# Minibinder edits against a Furfurilactobacillus cyclophilin-like fold protein

The target is a cyclophilin-like fold protein from Furfurilactobacillus.

Target sequence: MLIMLSDTLTGSANQQSSNSNIVVQIGRQRFKATLNDSVAARNLQRKLPMSVKFCNSPGFEEKIADLKQPLRISGMTAGGNPDVGSIAYWSPDQRLVFYWGNVGYYQGIHIIGHFDGNKFRKTVQHLGPKQTVTIRATK

Starting binder: SEELRKALLSFIRRGEAFAERQGYDPNSLSKDDARISRFYHVVRRYRAGLMTDEELAYYAEKFEPFIQ

Predicted starting complex, target first:
């Protein structure tokens, strides 16, 4: 009983996080990714499918795309610490962010998902300016 | 170039003065606080040699309307 409570709280899904599977299509390549259960991720999920144009972020291991509408961030932490493959929302400018390297903690970055596996990395790193990426839900 | 470098140093000084005047809360969801945090991060990377003059110039152009 005590052991179960401790394990439940440590691995707690609060009955469980509802994660969503998505596909990120870049040219002819398709990459699986998983959105987390954050308010921003759920808000993005409801707007799929979408096509967005990615731009460079000079000097940073990230690629950015402007969203047409802001995502909700209420109740989220002030920032996040993305890693290689993180998918995030940059709230000041309403941007979707794909990370292909580690850039450290950023206030205003809200992690909303992650690419599955590592096949995405070179393709994301070489996204050209104004290259269109299509994002859709699976199922 | 020397002209570019002088302009970039001016940008850094003006941005730091603006950030000090504004103050900021590193724990807020404020867009302005997040922009100030990003400014400091850009400057730190540049001073550490992780960003070229041209890359800093890109961010200086983006920040200029905000720090006016």
């Amino acid at each position: 009983m005590l052991i179960m409570l401790s394990d439940t709280l440590t691995g707690s899904a609060n009955q469980q996080s509802s994660n969503s599977n998505i596909v990120v299509q870049i040219g002819r390549q398709r990459f699986k990714a998983t959105l987390n259960d954050s308010v921003a991720a759920r808000n993005l999920q409801r707007k799929l499918p979408m096509s967005v144009k990615f731009c460079n972020s000079p000097g940073f291991e990230e690629k950015i795309a402007d969203l047409k509408q802001p995502l909700r961030i209420s109740g989220m932490t002030a920032g996040g610490n993305p890693d290689v493959g993180s998918i995030a929302y940059w709230s000041p400018d309403q941007r979707l962010v794909f990370y292909w390297g580690n850039v450290g903690y950023y206030q205003g970055i809200h992690i909303i998902g992650h690419f599955d596996g590592n096949k995405f990395r070179k393709t994301v790193q070489h996204l050209g300016p104004k290259q269109t990426v299509t994002i859709r839900a699976t199922k | 170039s020397e002209e570019l470098r002088k302009a970039l140093l001016s940008f850094i000084r003006r941005g730091e003065a603006f950030a000090e005047r504004q103050g900021y809360d590193p724990n807020s969801l404020s867009k302005d606080d997040a922009r100030i945090s990003r400014f400091y991060h850009v400057v730190r990377r540049y001073r550490a040699g992780l960003m070229t003059d041209e890359e800093l110039a890109y961010y200086a152009e983006k920040f200029e309307p905000f720090i006016q």

No binder here has been made or assayed; all structures and binding effects are predictions.

## Phenylalanine for Tyr24, glutamate for Ser28

In the binder's first loop, Tyr24 grazes target Gln107 and Ser28 makes a backbone hydrogen bond with it. Phenylalanine and glutamate in their places are a predicted loss for binding, so the starting design stays. Neither keeps a steady contact, and binder Asp25 and Ser37 also lose Gln107, suggesting a displaced loop.

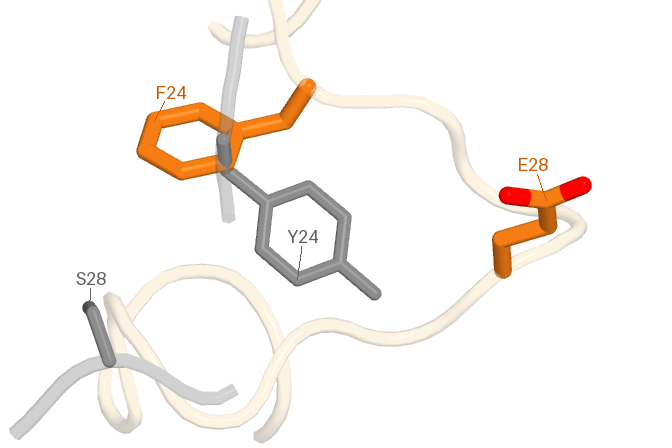
Phe24 and Glu28 with the old binder overlaid; close-ups show old side chains gray, new ones orange and target residues, when near enough, blue. Throughout, dashed lines are the polar contacts of just the one model drawn; the text follows the consensus of the predictions, so the two can differ.

## Lysine for Ser28, glycine for Ala34, arginine for His41

Lysine replaces Ser28, glycine replaces Ala34 and arginine replaces His41. On the second helix, Ala34 rests against target Trp90, Pro92 and Gln107, and His41 against target Phe60 and Tyr106. Together the edits greatly weaken the predicted association and are dropped. No reliable pose emerges; glycine may both loosen the helix and leave a gap.

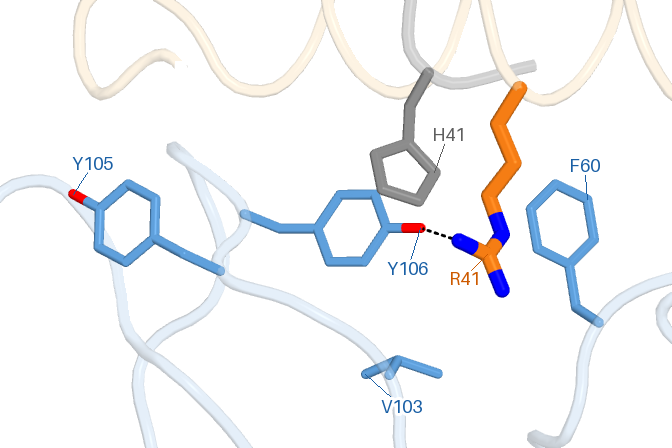
Arginine at 41 with target Phe60, Val103, Tyr105 and Tyr106.

## Serine for Arg38

Arg38, midway along the second helix, lies against target Phe60, Trp90 and Tyr106, hydrogen-bonds to Ser57 and forms a salt bridge with Glu62. Serine in its place is predicted to make binding far worse, and is rejected. The binder has no dependable placement, probably because serine can neither reach across the aromatic rings nor balance the glutamate's charge.

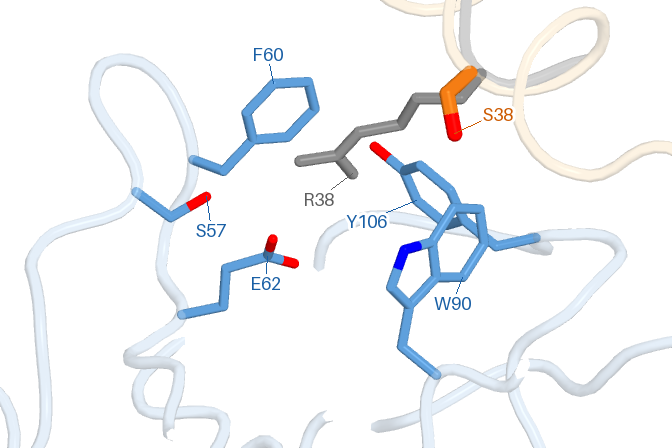
Serine at 38, overlaid on the earlier pose, with target Phe60, Glu62, Trp90 and Tyr106.

## Alanine for Glu20, aspartate for His41 and Arg45

Alanine replaces Glu20, a first-helix residue without steady target contact, and aspartates replace His41 and Arg45. Arg45, on the second helix, covers target Phe60, hydrogen-bonds to the Gly59 backbone and pairs with Glu61. The set is a large predicted loss and is discarded. The pose is uncertain, plausibly because negative charges now face an acidic patch.

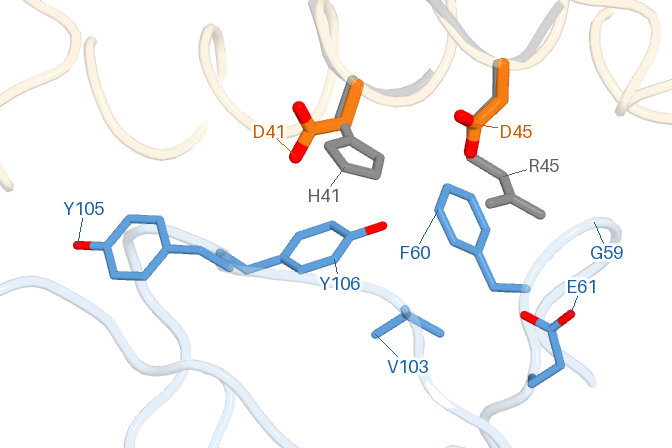
Aspartates at 41 and 45, overlaid on the earlier pose, with target Phe60, Glu61 and Tyr106.

## Glutamate for Ala34, lysine for Arg35, histidine for Arg45

This variant has glutamate in place of Ala34, lysine in place of Arg35 and histidine in place of Arg45. Arg35 packs against target Pro92, bonds to its backbone and pairs with Asp93. The modelled association is much weaker, so none is kept. With three interface positions changed and no trustworthy pose, the cause cannot be singled out.

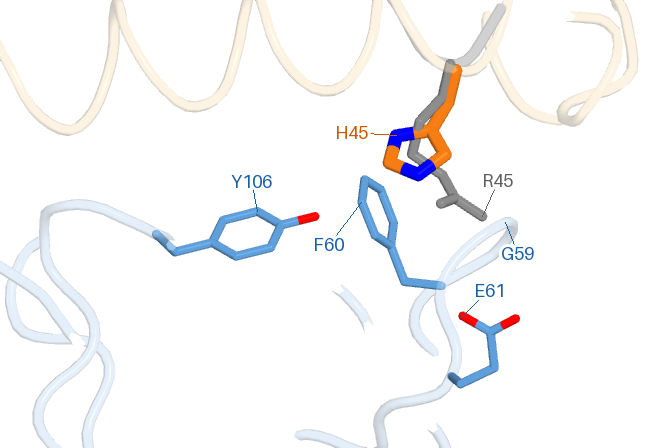
Histidine at 45, overlaid on the earlier pose, with target Gly59, Phe60 and Glu61.

## Isoleucine for Leu29, alanine for Arg45

Isoleucine replaces loop residue Leu29, which skims target Ile73, Met76 to Ala78 and His110, and alanine replaces Arg45. The variant is expected to bind far worse and is set aside. It finds no convincing pose; losing arginine's salt bridge is a likely contributor.

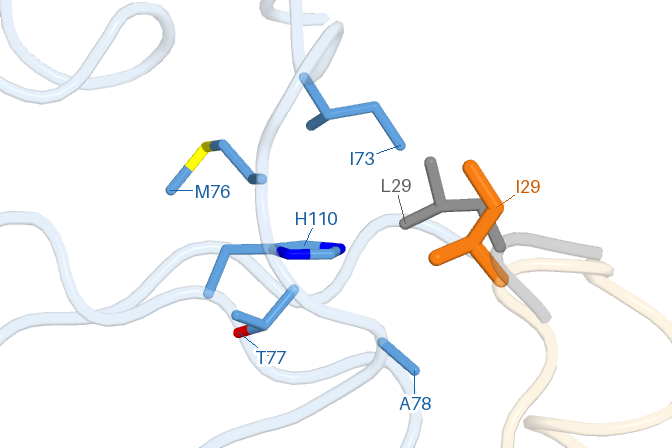
Isoleucine at 29 with target Ile73, Met76, Thr77, Ala78 and His110.

## Isoleucine for Asp25

Asp25, in the first loop, makes a backbone hydrogen bond with target Gln107. Isoleucine in its place is a predicted gain, giving a new best design so far. Ile25 only brushes Gln107, but binder Asn27 gains hydrogen bonds to target Tyr105 and Gln107, so the benefit may come from the loop settling differently.

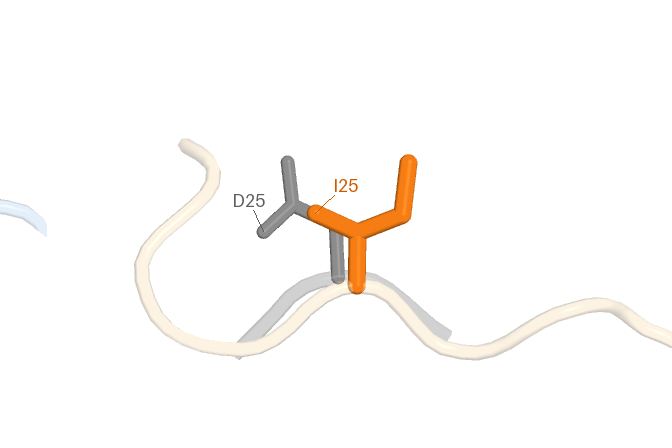
Isoleucine in place of Asp25, with no target residue close enough to draw.

## Glutamine for Tyr59

Tyr59, on the third helix, hydrogen-bonds to target Ser57 and the Pro58 backbone and leans on Pro58 and Phe60. Glutamine in its place leaves the predicted association about unchanged and is not adopted. It keeps the backbone bond and the Phe60 contact, suggesting the ring is dispensable.

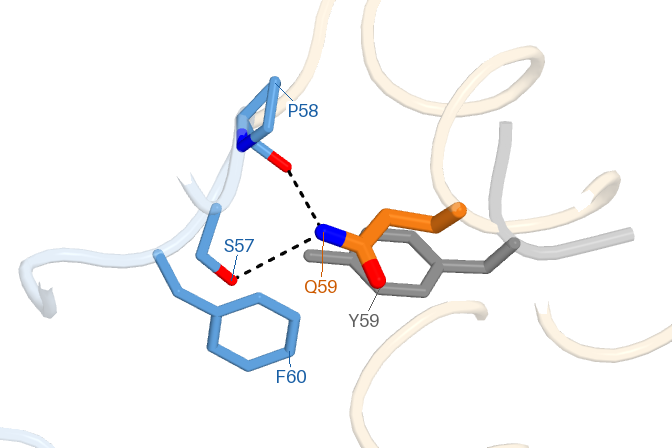
Glutamine at 59 with target Ser57, Pro58 and Phe60.

## Tryptophan for Tyr24, arginine for Lys31, histidine for Tyr58

Tryptophan replaces Tyr24, arginine replaces Lys31 and histidine replaces Tyr58. Lys31 (second helix) touches target Pro92, and Tyr58 (third helix) touches target Pro58. The variant is predicted to bind about equally well and is not carried forward. Both proline contacts persist and Trp24 bonds to target Gln107, perhaps offset by contacts lost at binder Asn27 and His41.

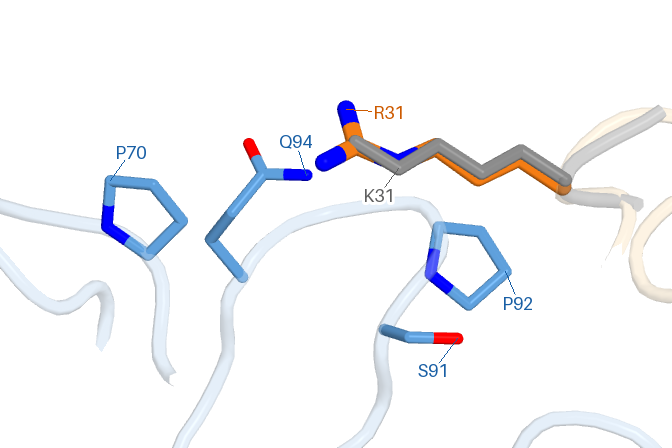
Arginine at 31 with target Pro70, Ser91, Pro92 and Gln94.

## Leucine for Asn27, tyrosine for Arg35, threonine for Arg45

Leucine replaces Asn27, which bonds to target Tyr105 and Gln107, while tyrosine and threonine replace the salt-bridging Arg35 and Arg45. This is a large predicted loss and is dropped. Leu27 packs against Tyr105, Tyr35 hydrogen-bonds to target Pro92 and Asp93, and Thr45 keeps only target Phe60. Neutral contacts apparently fail to make up for two salt bridges.

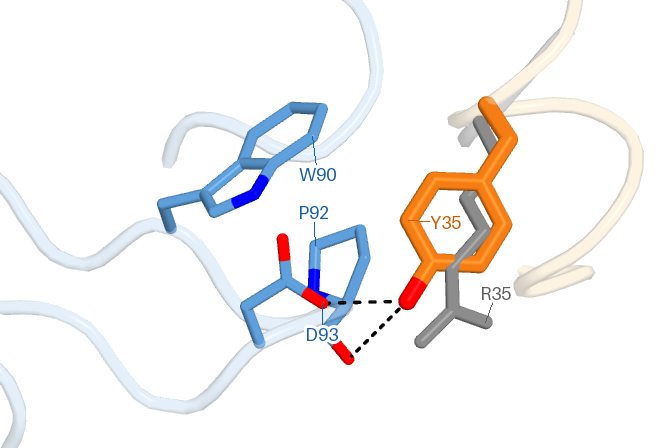
Tyrosine at 35 with target Trp90, Pro92 and Asp93.

## Methionine for Leu29, asparagine for Lys31 and Ala34

Methionine replaces the lightly engaged Leu29, and asparagines replace Lys31 and Ala34, both against target Pro92. Relative to the best design so far, the computed association weakens sharply, and the edits are discarded. No pose is reliable; polar asparagine may fit poorly into alanine's snug space.

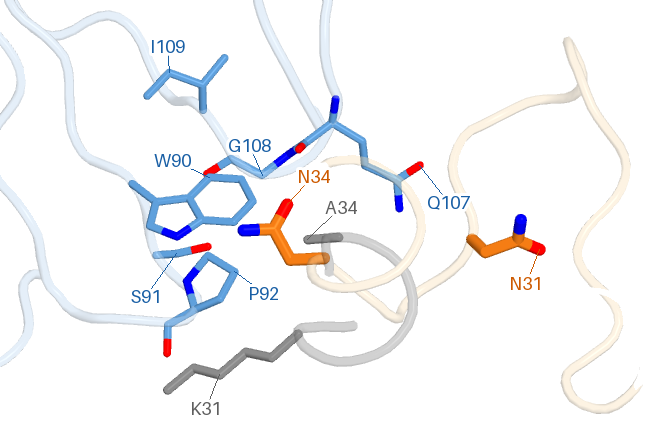
Asparagines at 31 and 34, overlaid on the earlier pose, with target Trp90, Pro92 and Gln107.

## Valine for His41, tyrosine for Arg45

Valine replaces His41 and tyrosine replaces Arg45. Both old residues cover target Phe60, and His41 also bonds to the target Val103 backbone. The pair is predicted to make binding much worse and is rejected. The new side chains hardly reach the target and binder Tyr59 loses its hydrogen bonds, suggesting this end of the interface loosens.

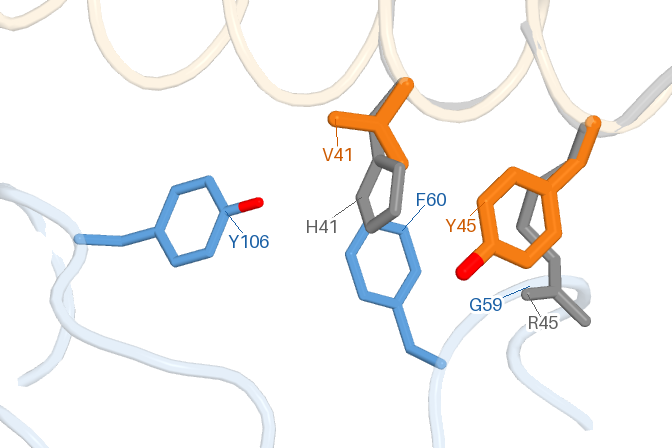
Valine at 41 and tyrosine at 45, with the old binder overlaid, near target Gly59, Phe60 and Tyr106.

## Isoleucine for Met51

Met51, in the loop before the third helix, lies against target Gly59 and Phe60. Isoleucine in its place is a predicted loss and is not kept. It touches the same residues, though binder Arg38 and Glu55 each lose a packing contact. Flexible methionine may fit better, but the contacts give no clear explanation.

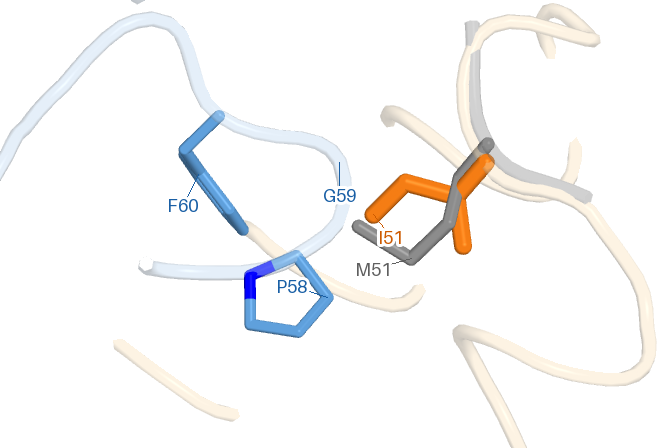
Isoleucine at 51 with target Pro58, Gly59 and Phe60.

## Glutamate for Ala34, isoleucine for Leu50

Glutamate replaces Ala34, beside target Pro92 and Gln107, and isoleucine replaces loop residue Leu50, which grazes target Gly59. The predicted association weakens greatly, so both are dropped. The pose is unresolved; a bulky, charged residue at 34 is the likelier cause.

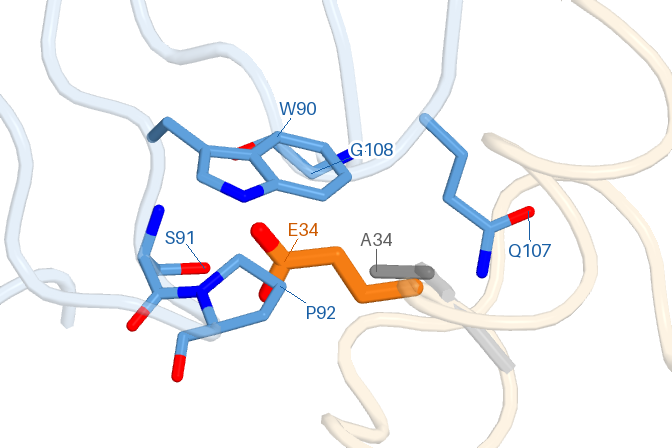
Glutamate at 34, overlaid on the earlier pose, with target Trp90, Pro92 and Gln107.

## Phenylalanine for Tyr24, histidine for Tyr59

Phenylalanine replaces Tyr24, at the edge of target Gln107, and histidine replaces Tyr59, beside target Ser57, Pro58 and Phe60. The variant is expected to bind better and becomes the best design so far. Phe24 packs against Gln107, while His59 retains the Pro58 backbone bond and Phe60 contact. Either edit could be responsible, and the earlier loss with Phe24 may reflect its partner, Glu28.

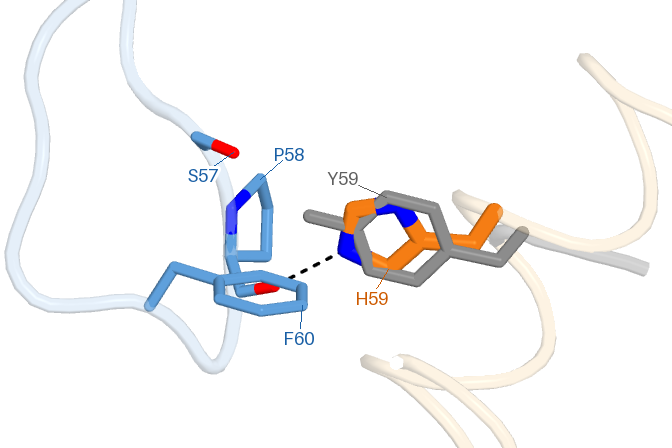
Histidine at 59 with target Ser57, Pro58 and Phe60.

## Aspartate for Ile25, leucine for Tyr40, glutamine for His59

Aspartate returns in place of Ile25, now backbone-bonded to target Gln107. Leucine replaces second-helix Tyr40, which has no steady target contact, and glutamine replaces His59, beside target Pro58 and Phe60. The set is a predicted gain and is carried forward. Gln59 adds a hydrogen bond to target Ser57, binder Ser28 adds one to Gln107, and binder Leu29 meets target Ile73. Glutamine alone was neutral earlier, so the gain may depend on the combination.

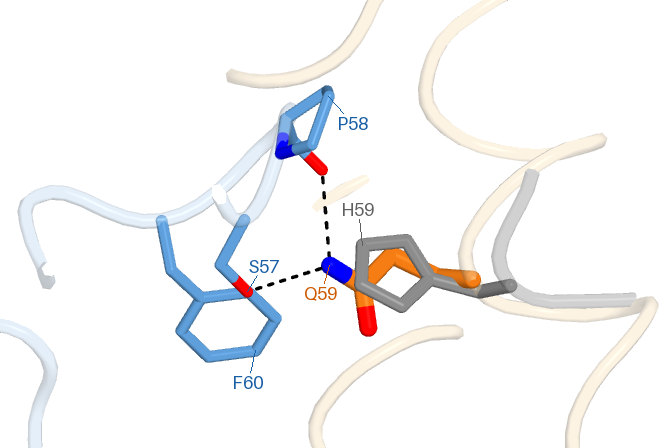
Glutamine in place of His59 with target Ser57, Pro58 and Phe60.

## Phenylalanine for Ala34, threonine for Ser37, alanine for Tyr58

Phenylalanine replaces Ala34, against target Trp90, Pro92 and Gln107; threonine replaces Ser37, bonded to the Gln107 backbone; and alanine replaces Tyr58, on target Pro58. The modelled association is far weaker, and the edits are discarded. Ala58 still touches Pro58, but Phe34 loses Trp90, and binder positions 25, 28 and 37 lose their bonds to Gln107. The large ring probably pushes the partners apart.

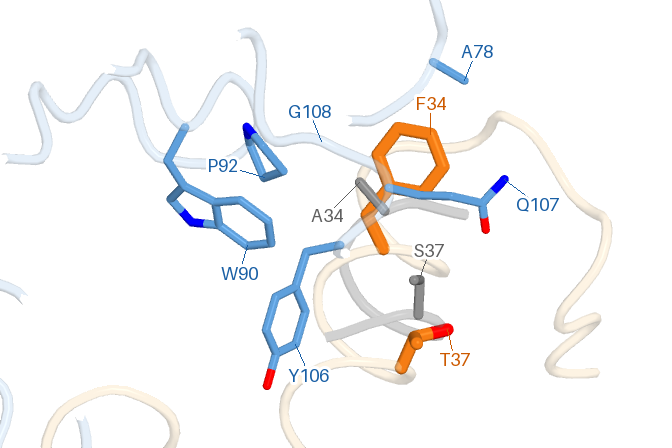
Phenylalanine at 34 and threonine at 37 with target Trp90, Pro92 and Gln107.

## The resulting design

The best design overall differs from the start by Phe24, Leu40 and Gln59. It has a confidently modelled interface and is predicted to bind far better.

Its sequence: SEELRKALLSFIRRGEAFAERQGFDPNSLSKDDARISRFLHVVRRYRAGLMTDEELAYQAEKFEPFIQ

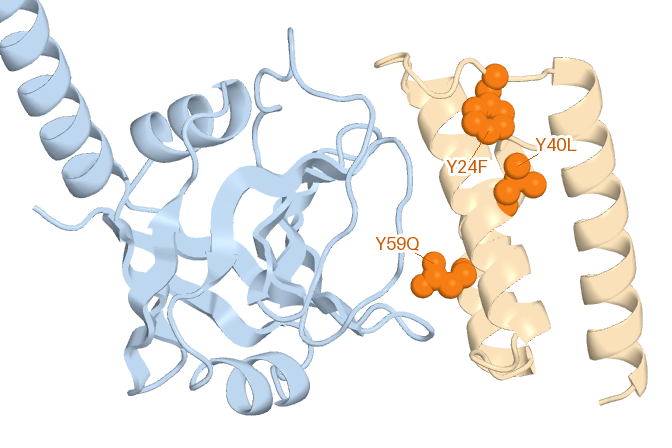
The whole complex, target pale blue and binder pale orange, with side chains that differ from the start as orange spheres.

## What the target wants

The predictions favor a second helix that sets long, positive side chains across the target's rings and beside its acids: Arg38 to target Glu62, Arg45 to Glu61 and Arg35 to Asp93. They also favor histidine at 41, against target Phe60 and Tyr106, and small alanine at 34, against Trp90 and Pro92. Every variant altering these five positions fares far worse, although only Arg38 is changed alone.

At the edges, the models favor serines at 28 and 37 bonding to target Gln107, methionine over isoleucine at 51, and a hydrogen-bond donor at 59 for the target Pro58 backbone. Positions 24, 25 and 59 accept several side chains. The changes to avoid are removing the arginines, placing acids at 41 and 45, and replacing Ala34 with glycine or anything larger.